Edits to a minibinder against the PH domain of actin filament-associated protein 1

The target was the PH domain of rat actin filament-associated protein 1.

Target sequence: DVPTCGYLNVLSNSRWRERWCRVKDSKLILHKDRADLKTHIVSIPLRGCEVIPGLDSKHPLTFRLLRNGQEVAVLEASSSEDMGRWIGILLAETG

Starting binder sequence: MSEEEIERALALSDEELFRQFIAVHFFGDPNSSEEEMRRGFRYMLRAAGKRKTVYTLLKARAAQ

Co-folded model of the target and the binder:
């Protein structure tokens, strides 16, 4: 019963943007907010991705998704609880 | 990671593994309580479904 949606900060064009994130069909789907689910900004396939904790010491709750060695997302949770939750959710899909 | 390291990881209790996550500052937010970090750790284990996968993250963080 681990929730598979919620807000995360996502690094986009050198700025952190809050996005409503969902995992569905082994994809991480980013929406502008929870009220606008019919359109999405980005859909990221998760199979074959790696989850890498951390970005630097100034951003302790960040983690990255890499695909074929390329950074496809940089994400920041709002708490240690959410960080653990999201990393676990993503790990379940990347294998 | 060697087979011996994997076997050691699988032998750790959840509490022992959590303590190693704390030791490497995996949840490095100074404003996080230990209880918040423990909840995140428990969610991570439950959602990931495999202790080996979670242990691999620990080793990757420790190498940073």
């Amino acid at each position: 019963d681990v929730p598979t949606c919620g807000y995360l900060n996502v690094l986009s064009n050198s700025r952190w943007r809050e996005r409503w994130c969902r995992v569905k069909d082994s994809k991480l789907i980013l929406h502008k907010d929870r009220a606008d689910l019919k359109t999405h900004i980005v859909s990221i396939p998760l199979r074959g991705c790696e989850v890498i904790p951390g970005l630097d010491s100034k951003h302790p709750l960040t983690f990255r998704l890499l695909r074929n060695g390329q950074e496809v997302a940089v994400l920041e949770a709002s708490s240690s609880e959410d960080m653990g939750r999201w990393i676990g959710i993503l790990l379940a899909e990347t294998g | 990671m060697s087979e011996e390291e994997i076997e050691r990881a699988l032998a750790l209790s959840d509490e022992e593994l959590f303590r190693q996550f704390i030791a490497v500052h995996f949840f490095g937010d100074p404003n996080s309580s230990e209880e918040e970090m423990r909840r995140g750790f428990r969610y991570m284990l439950r959602a990931a479904g495999k202790r080996k996968t979670v242990y691999t993250l620990l080793k990757a963080r420790a190498a940073q």

All structures and outcomes below were computed predictions, and none was measured in an experiment.

(1) The binder edits G28Y and E36T together seemed to hurt predicted binding severely. Loop position 28 remained at the fringe of target Pro60, and position 36, in helix 3, still only grazed target Ser80 and Glu81. Neighbouring contacts were rearranged, and binder Ser32 lost its hydrogen bond to target Ser80. Replacing a flexible glycine may have strained the loop, but the effects of the two edits could not be separated. The starting design remained the parent.

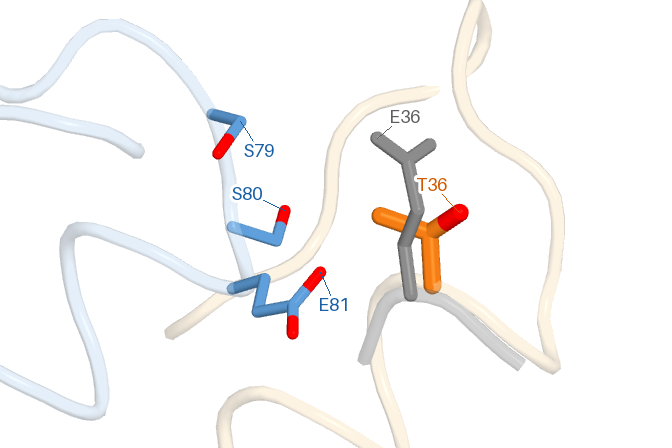
E36T beside target Ser79, Ser80 and Glu81, with the old side chain in gray, the new one in orange and target residues in blue. The close-ups each come from a single predicted structure, whose polar contacts are dashed; the discussion ignores those that don't recur across predictions.

(2) For A48G, the prediction was a neutral change. Binder Ala48, in helix 3, had rested against target Leu91, whereas glycine only brushed target Gly88 and Ala92. Binder Arg61 gained a hydrogen bond to the backbone of target Gly54. The alanine methyl group either mattered little or was compensated for, and the parent was kept.

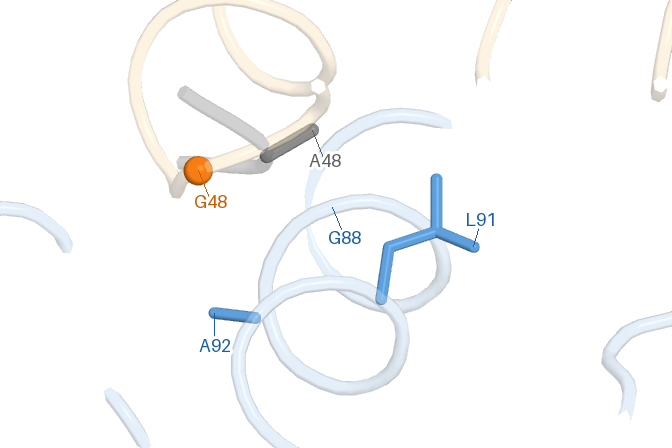
A48G with target Gly88, Leu91 and Ala92.

(3) With F26M and R61D in place, the target was predicted to be engaged far less well than by the parent. In the binder loop, Phe26 had lain against target Pro53 and Ile87, but methionine kept only Pro53. In helix 4, Asp61 met target Leu55. Losing an aromatic ring and setting a charge against a hydrophobic residue were both plausible costs, and neither edit was retained.

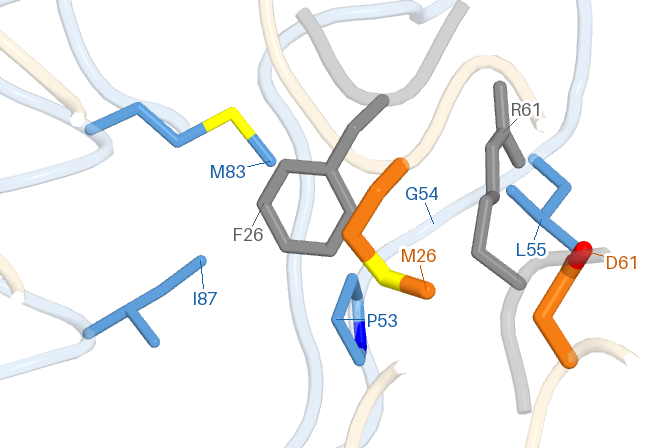
F26M and R61D with target Pro53, Gly54, Leu55, Met83 and Ile87.

(4) In the model, the loop edits F27I and S32L appeared to leave the binder no better or worse at binding. Position 27 gave up its packing against target Ser80 and Gly84, while position 32 exchanged a hydrogen bond to target Ser80 for nonpolar contact with Pro60 and Leu61. The binder shifted on the target, so new packing may have offset what was lost. The parent was unchanged.

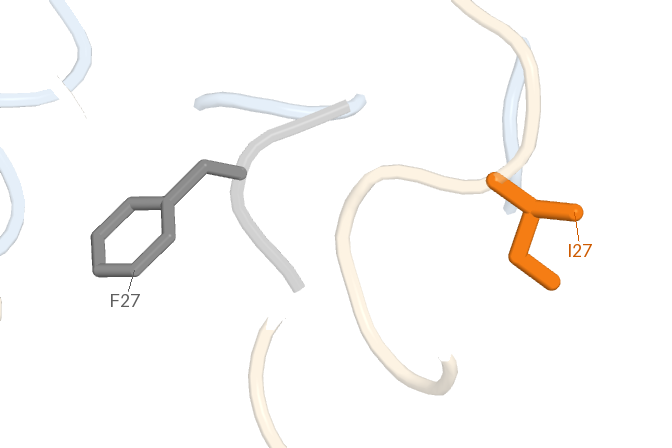
F27I, with the parent superimposed on the mutant's pose.

(5) The M44R edit seemed to hurt predicted binding. From helix 3, binder Met44 had covered Gly84, Ile87 and Gly88 of a target helix, and arginine held only Ile87. The two glycines probably leave a shallow surface better suited to a nonpolar side chain than to a charged one. New polar contacts elsewhere, including a salt bridge from binder Lys59 to target Glu50, did not make up the difference, and the edit was dropped.

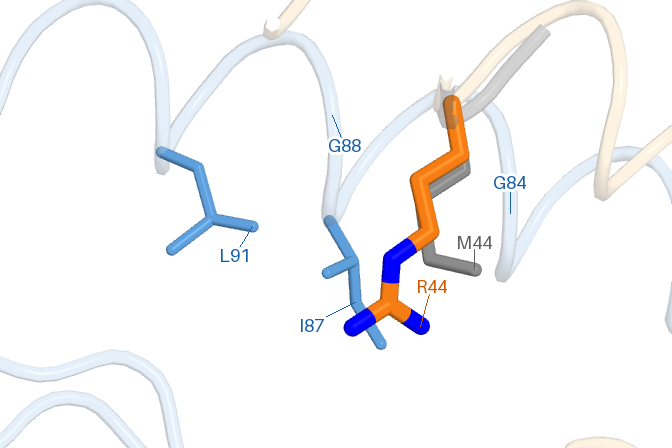
M44R with target Gly84, Ile87, Gly88 and Leu91.

(6) For the loop edits D29L and S33P, the computed result was an improvement. Binder Asp29 had packed against target Pro60 and Leu61, whereas leucine only skimmed Pro60, and position 33 had no stable contact before or after. Elsewhere, binder Phe27 and Glu36 gained backbone hydrogen bonds to target Ser80 and Glu81, respectively, and binder Met37 settled against Ser80. The benefit was probably indirect, perhaps from proline stiffening the loop, although neither edit was tested alone. This mutant became the parent.

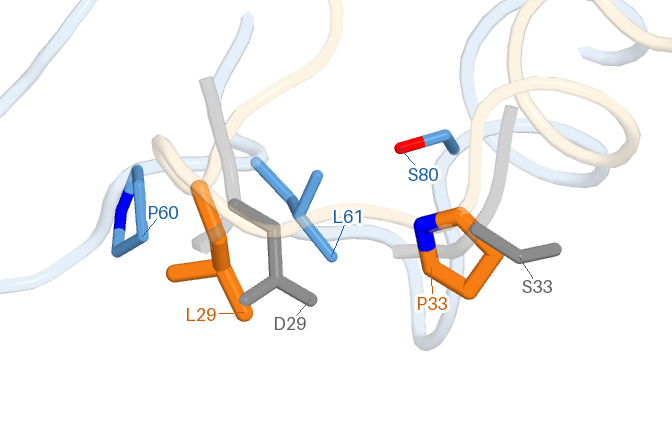
D29L and S33P with target Pro60, Leu61 and Ser80.

(7) With H25V and M44Q in place, modelled engagement of the target was far poorer than for the parent. Loop position 25 lost a marginal contact with target Leu55, and Gln44 kept none of methionine's packing against target Ile87 and Gly88. The binder moved, and its Phe27 lost several contacts. As with M44R, the result suggested a need for nonpolar character at position 44, though H25V may have contributed. Both edits were discarded.

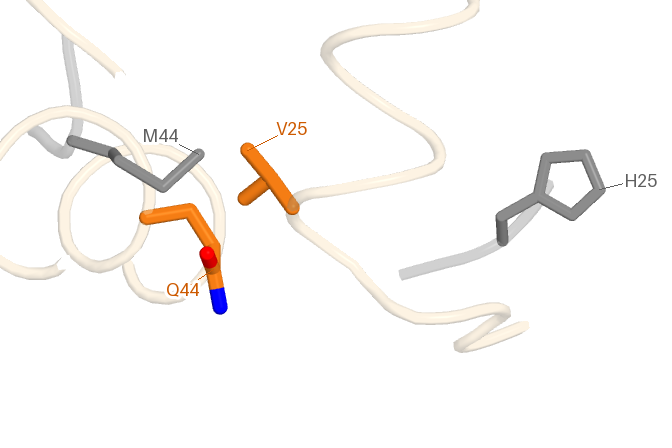
M44Q and H25V, with the parent overlaid on the mutant's pose.

(8) In the model, M37L appeared to leave the binder much worse at binding. Binder Met37, in helix 3, had packed against target Ser80, which leucine scarcely reached, and the adjacent Glu36 lost its backbone hydrogen bond with target Glu81. A branched side chain may fit here less readily than flexible methionine, although these modest contact changes did not explain so large an effect. Met37 was retained.

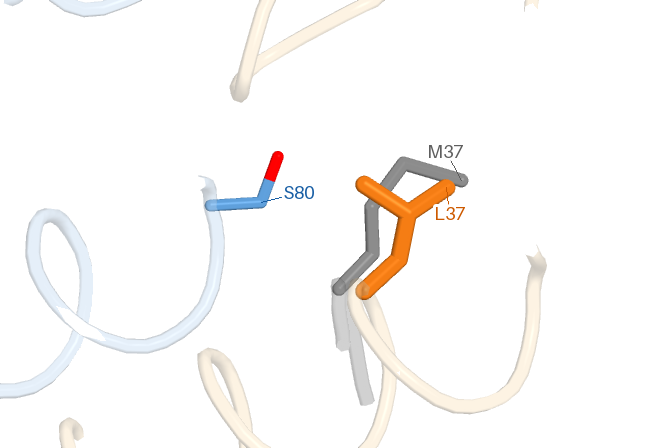
M37L beside target Ser80.

(9) The F27Y and T56E edits seemed to weaken predicted binding. Binder Phe27 had contacted target Ser80, Met83, Gly84 and Ile87, but tyrosine kept only Met83. In helix 4, Glu56 held target Leu91 and lost Pro53. Each edit added polarity against a largely nonpolar surface, so either could have been responsible. The parent stood.

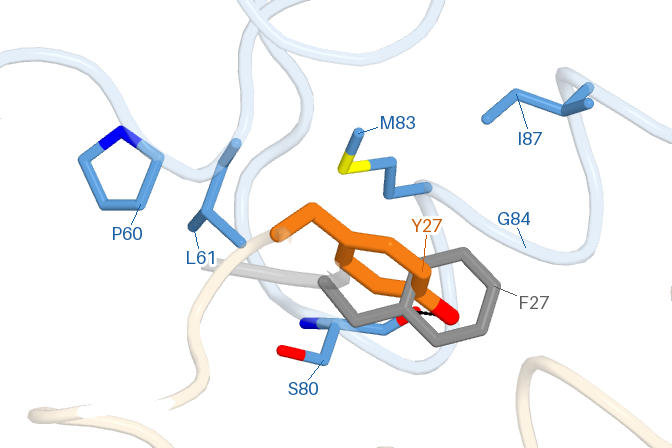
F27Y with target Pro60, Leu61, Ser80, Met83, Gly84 and Ile87.

(10) For M37V and R39H, both in helix 3, the prediction was a setback. Binder Val37 still touched target Ser80, and His39 still lay against target Glu81, but without arginine's salt bridge. That bridge was the visible loss, yet the result for M37L suggested that replacing methionine could itself account for the decline. Neither edit was carried forward.

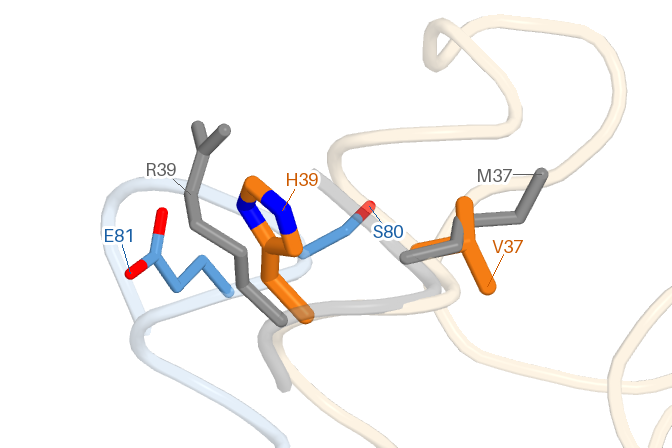
R39H and M37V with target Ser80 and Glu81.

(11) With F27I and Y43D in place, the target was predicted to be bound far more weakly than by the parent. The mutant could not be placed reliably, so its contacts were unknown. In the parent, Phe27 lay along the target helix from Ser80 to Ile87, and Tyr43, in helix 3, rested on target Arg85. F27I had been tolerated in a different background, which cast some suspicion on the aspartate without isolating it. The parent was kept.

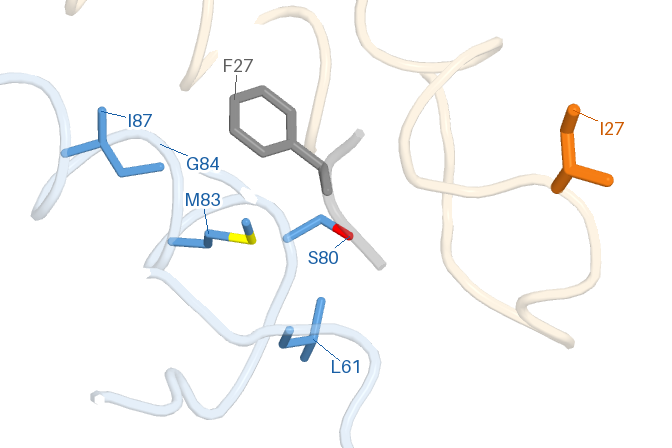
F27I, with the mutant laid onto the parent's pose beside target Leu61, Ser80, Met83, Gly84 and Ile87.

(12) In the model, G28M and E36G appeared to leave the binder far worse at binding. Binder Gly28 had shared a backbone hydrogen bond with target Pro60, and methionine made no lasting contact. The backbone bond from position 36 moved from target Glu81 to Arg85 as the binder changed position. Removing glycine from the loop may have disfavoured its shape, and adding one to helix 3 may have loosened that helix. Both edits were dropped.

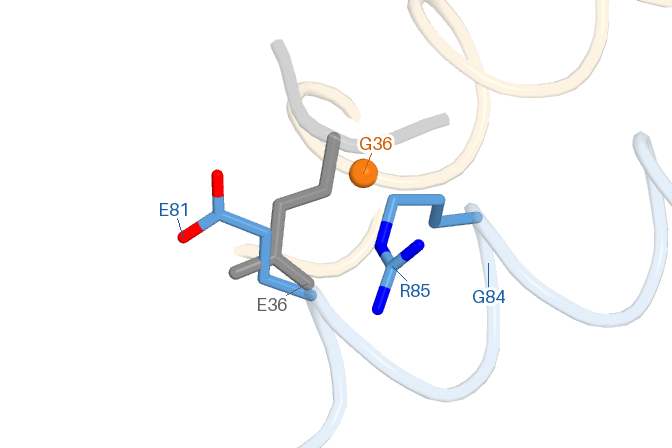
E36G, with the parent overlaid on the mutant's pose beside target Glu81, Gly84 and Arg85.

(13) The T56F edit seemed to help predicted binding. Binder Thr56 had touched target Pro53 and Leu91, and phenylalanine kept both while reaching Val51 and Ile87. The larger ring apparently filled a hydrophobic patch between a target strand and helix. The gain came despite the loss of a Phe27 hydrogen bond and of Met37 packing, both from the binder to target Ser80. This mutant became the parent.

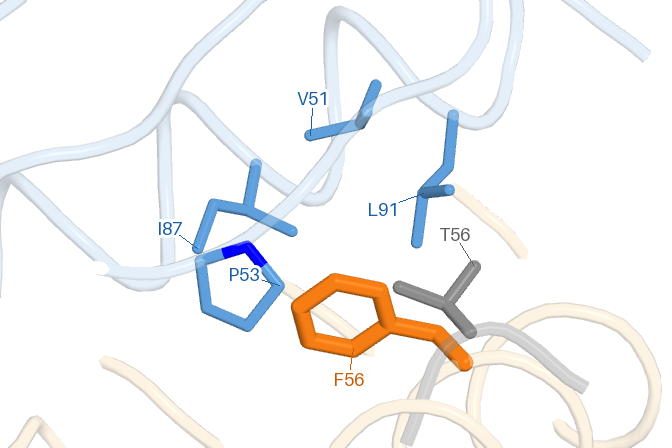
T56F with target Val51, Pro53, Ile87 and Leu91.

(14) For L29D and A60V, the computed result was an improvement. The restored binder Asp29 packed against target Pro60 and Leu61, as leucine did in this parent, and added a backbone hydrogen bond to target Ser80. In helix 4, Val60 offered target Pro53 a larger nonpolar side chain than alanine had, and binder Phe27 also reached Pro53. Either edit could have supplied the gain, but leucine at position 29 was evidently not required. Both edits passed into the new parent.

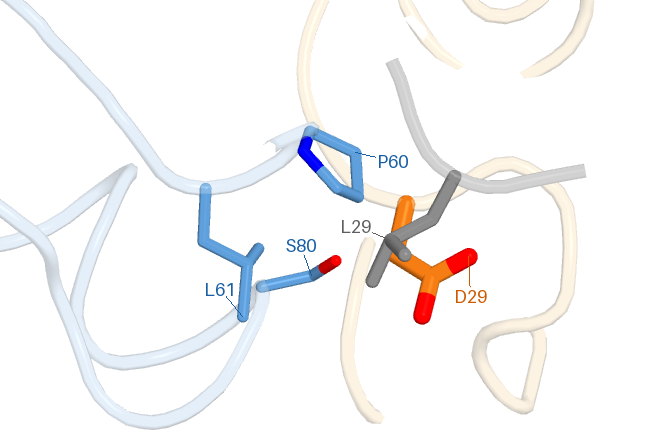
L29D with target Pro60, Leu61 and Ser80.

(15) With S32I and Y43E in place, predicted engagement of the target fell below that of the parent. Binder Ile32 touched target Ser80 but lacked the hydroxyl needed for serine's hydrogen bond. Binder Glu43 kept tyrosine's contact with target Arg85 and lost those with Val2 and Glu81. Repulsion from Glu81 would also fit the Y43D mutant, although the missing hydrogen bond was another possible cause. Neither edit was kept.

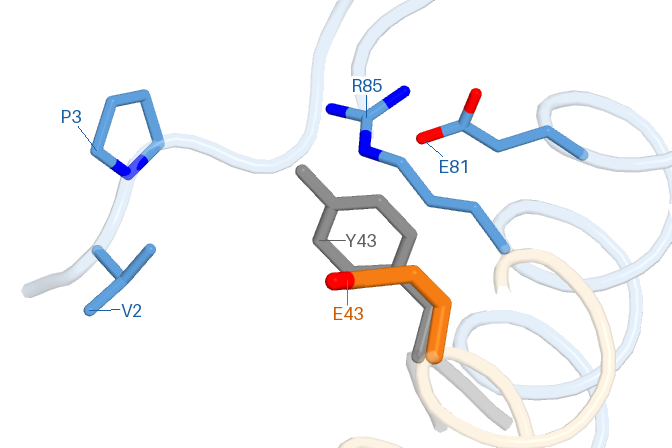
Y43E with target Val2, Pro3, Glu81 and Arg85.

(16) In the model, R46K appeared to leave binding about the same. Binder Arg46, in helix 3, had only grazed target Asp1 and Val2, and lysine packed against both. The positive charge was conserved, and closer contact with this probably mobile end of the target chain seemed to add little. The parent was unchanged.

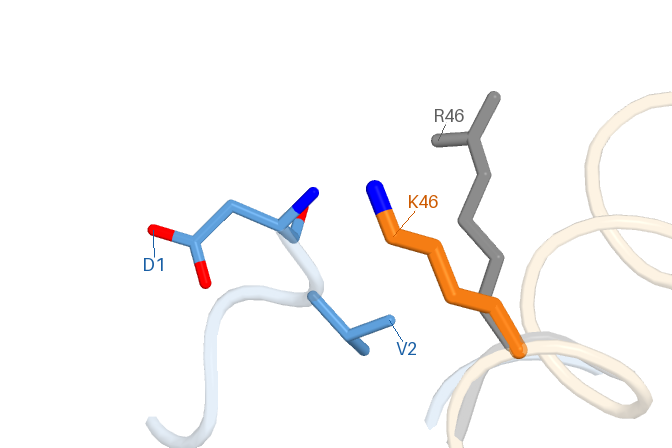
R46K with target Asp1 and Val2.

(17) The E36S and A48H edits seemed to hurt predicted binding greatly. Binder Ser36 gained hydrogen bonds to the backbone of target Glu81, and His48 kept alanine's contacts with target Gly88 and Leu91, so the direct contacts did not explain the decline. Binder Met44, however, lost target Gly88, and binder Ala47 lost target Val2. The bulkier histidine may have pushed helix 3 outward, or Glu36 may have mattered in a way its contacts did not show. The mutant was set aside.

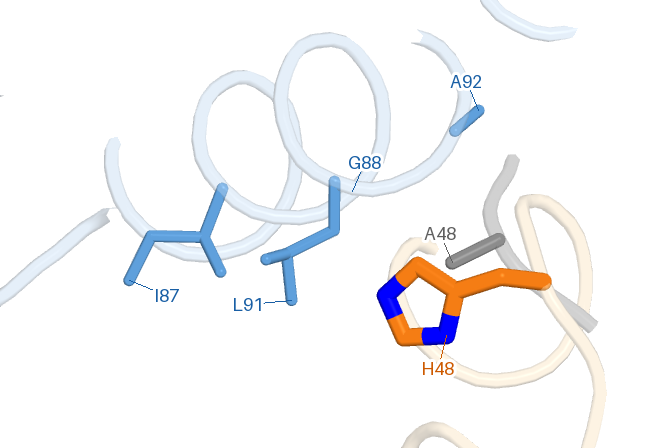
A48H with target Ile87, Gly88, Leu91 and Ala92.

(18) For R39S and Y43A, the prediction was a neutral change. Binder Ser39 touched target Glu81 without a salt bridge, and Ala43 retained only target Arg85, while binder Ala47 gained target Ile89. Neither large side chain therefore seemed essential. By inference, the earlier setbacks involving these positions arose from the particular replacements or from their accompanying edits. The parent was retained.

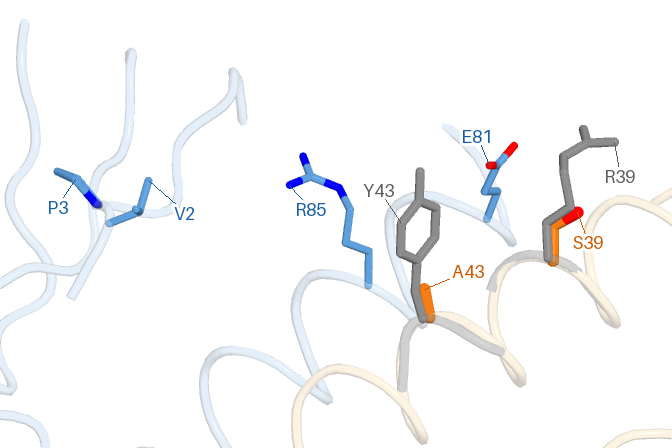
Y43A and R39S with target Val2, Pro3, Glu81 and Arg85.

The best design overall was mutant 14, which had a confidently modelled interface and was predicted to bind far better than the starting design. It carried S33P, T56F and A60V, position 29 having returned to aspartate.

Final binder sequence: MSEEEIERALALSDEELFRQFIAVHFFGDPNSPEEEMRRGFRYMLRAAGKRKTVYFLLKVRAAQ

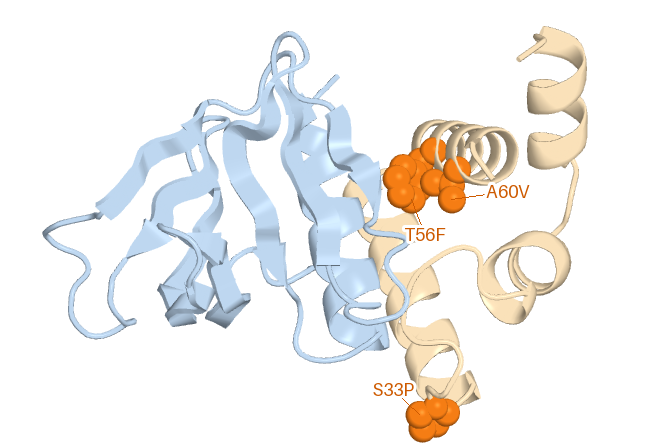
The final complex, with the target in pale blue, the binder in pale orange and the side chains that differ from the start as orange spheres.

The predictions favoured a binder that covered the target's nonpolar surface around Pro53, Ile87, Gly88 and Leu91. Phenylalanine at binder position 56 was the only edit to give a gain on its own, and methionine at position 44 suited the glycine-containing face of the target helix. Binder Phe27 and Val60 completed this packing, although the evidence for them, as for keeping Phe26, came from paired edits. At position 48, alanine and glycine both served.

Near target Pro60 and Ser80, the favoured binder loop held Gly28, Asp29 and Ser32, which supplied hydrogen bonds, and Pro33, which may have set its shape. Binder Met37 was preferred to branched residues despite lacking a firm final contact, and every mutant that replaced Glu36 fared much worse, though always with a second edit. Binder positions 39 and 43 jointly accepted small neutral residues, and position 46 accepted lysine. The predictions argued against polar or charged side chains at position 44 and, less directly, against added polarity at 27 or 56, acidic residues at 43, and bulk at 28 or 48.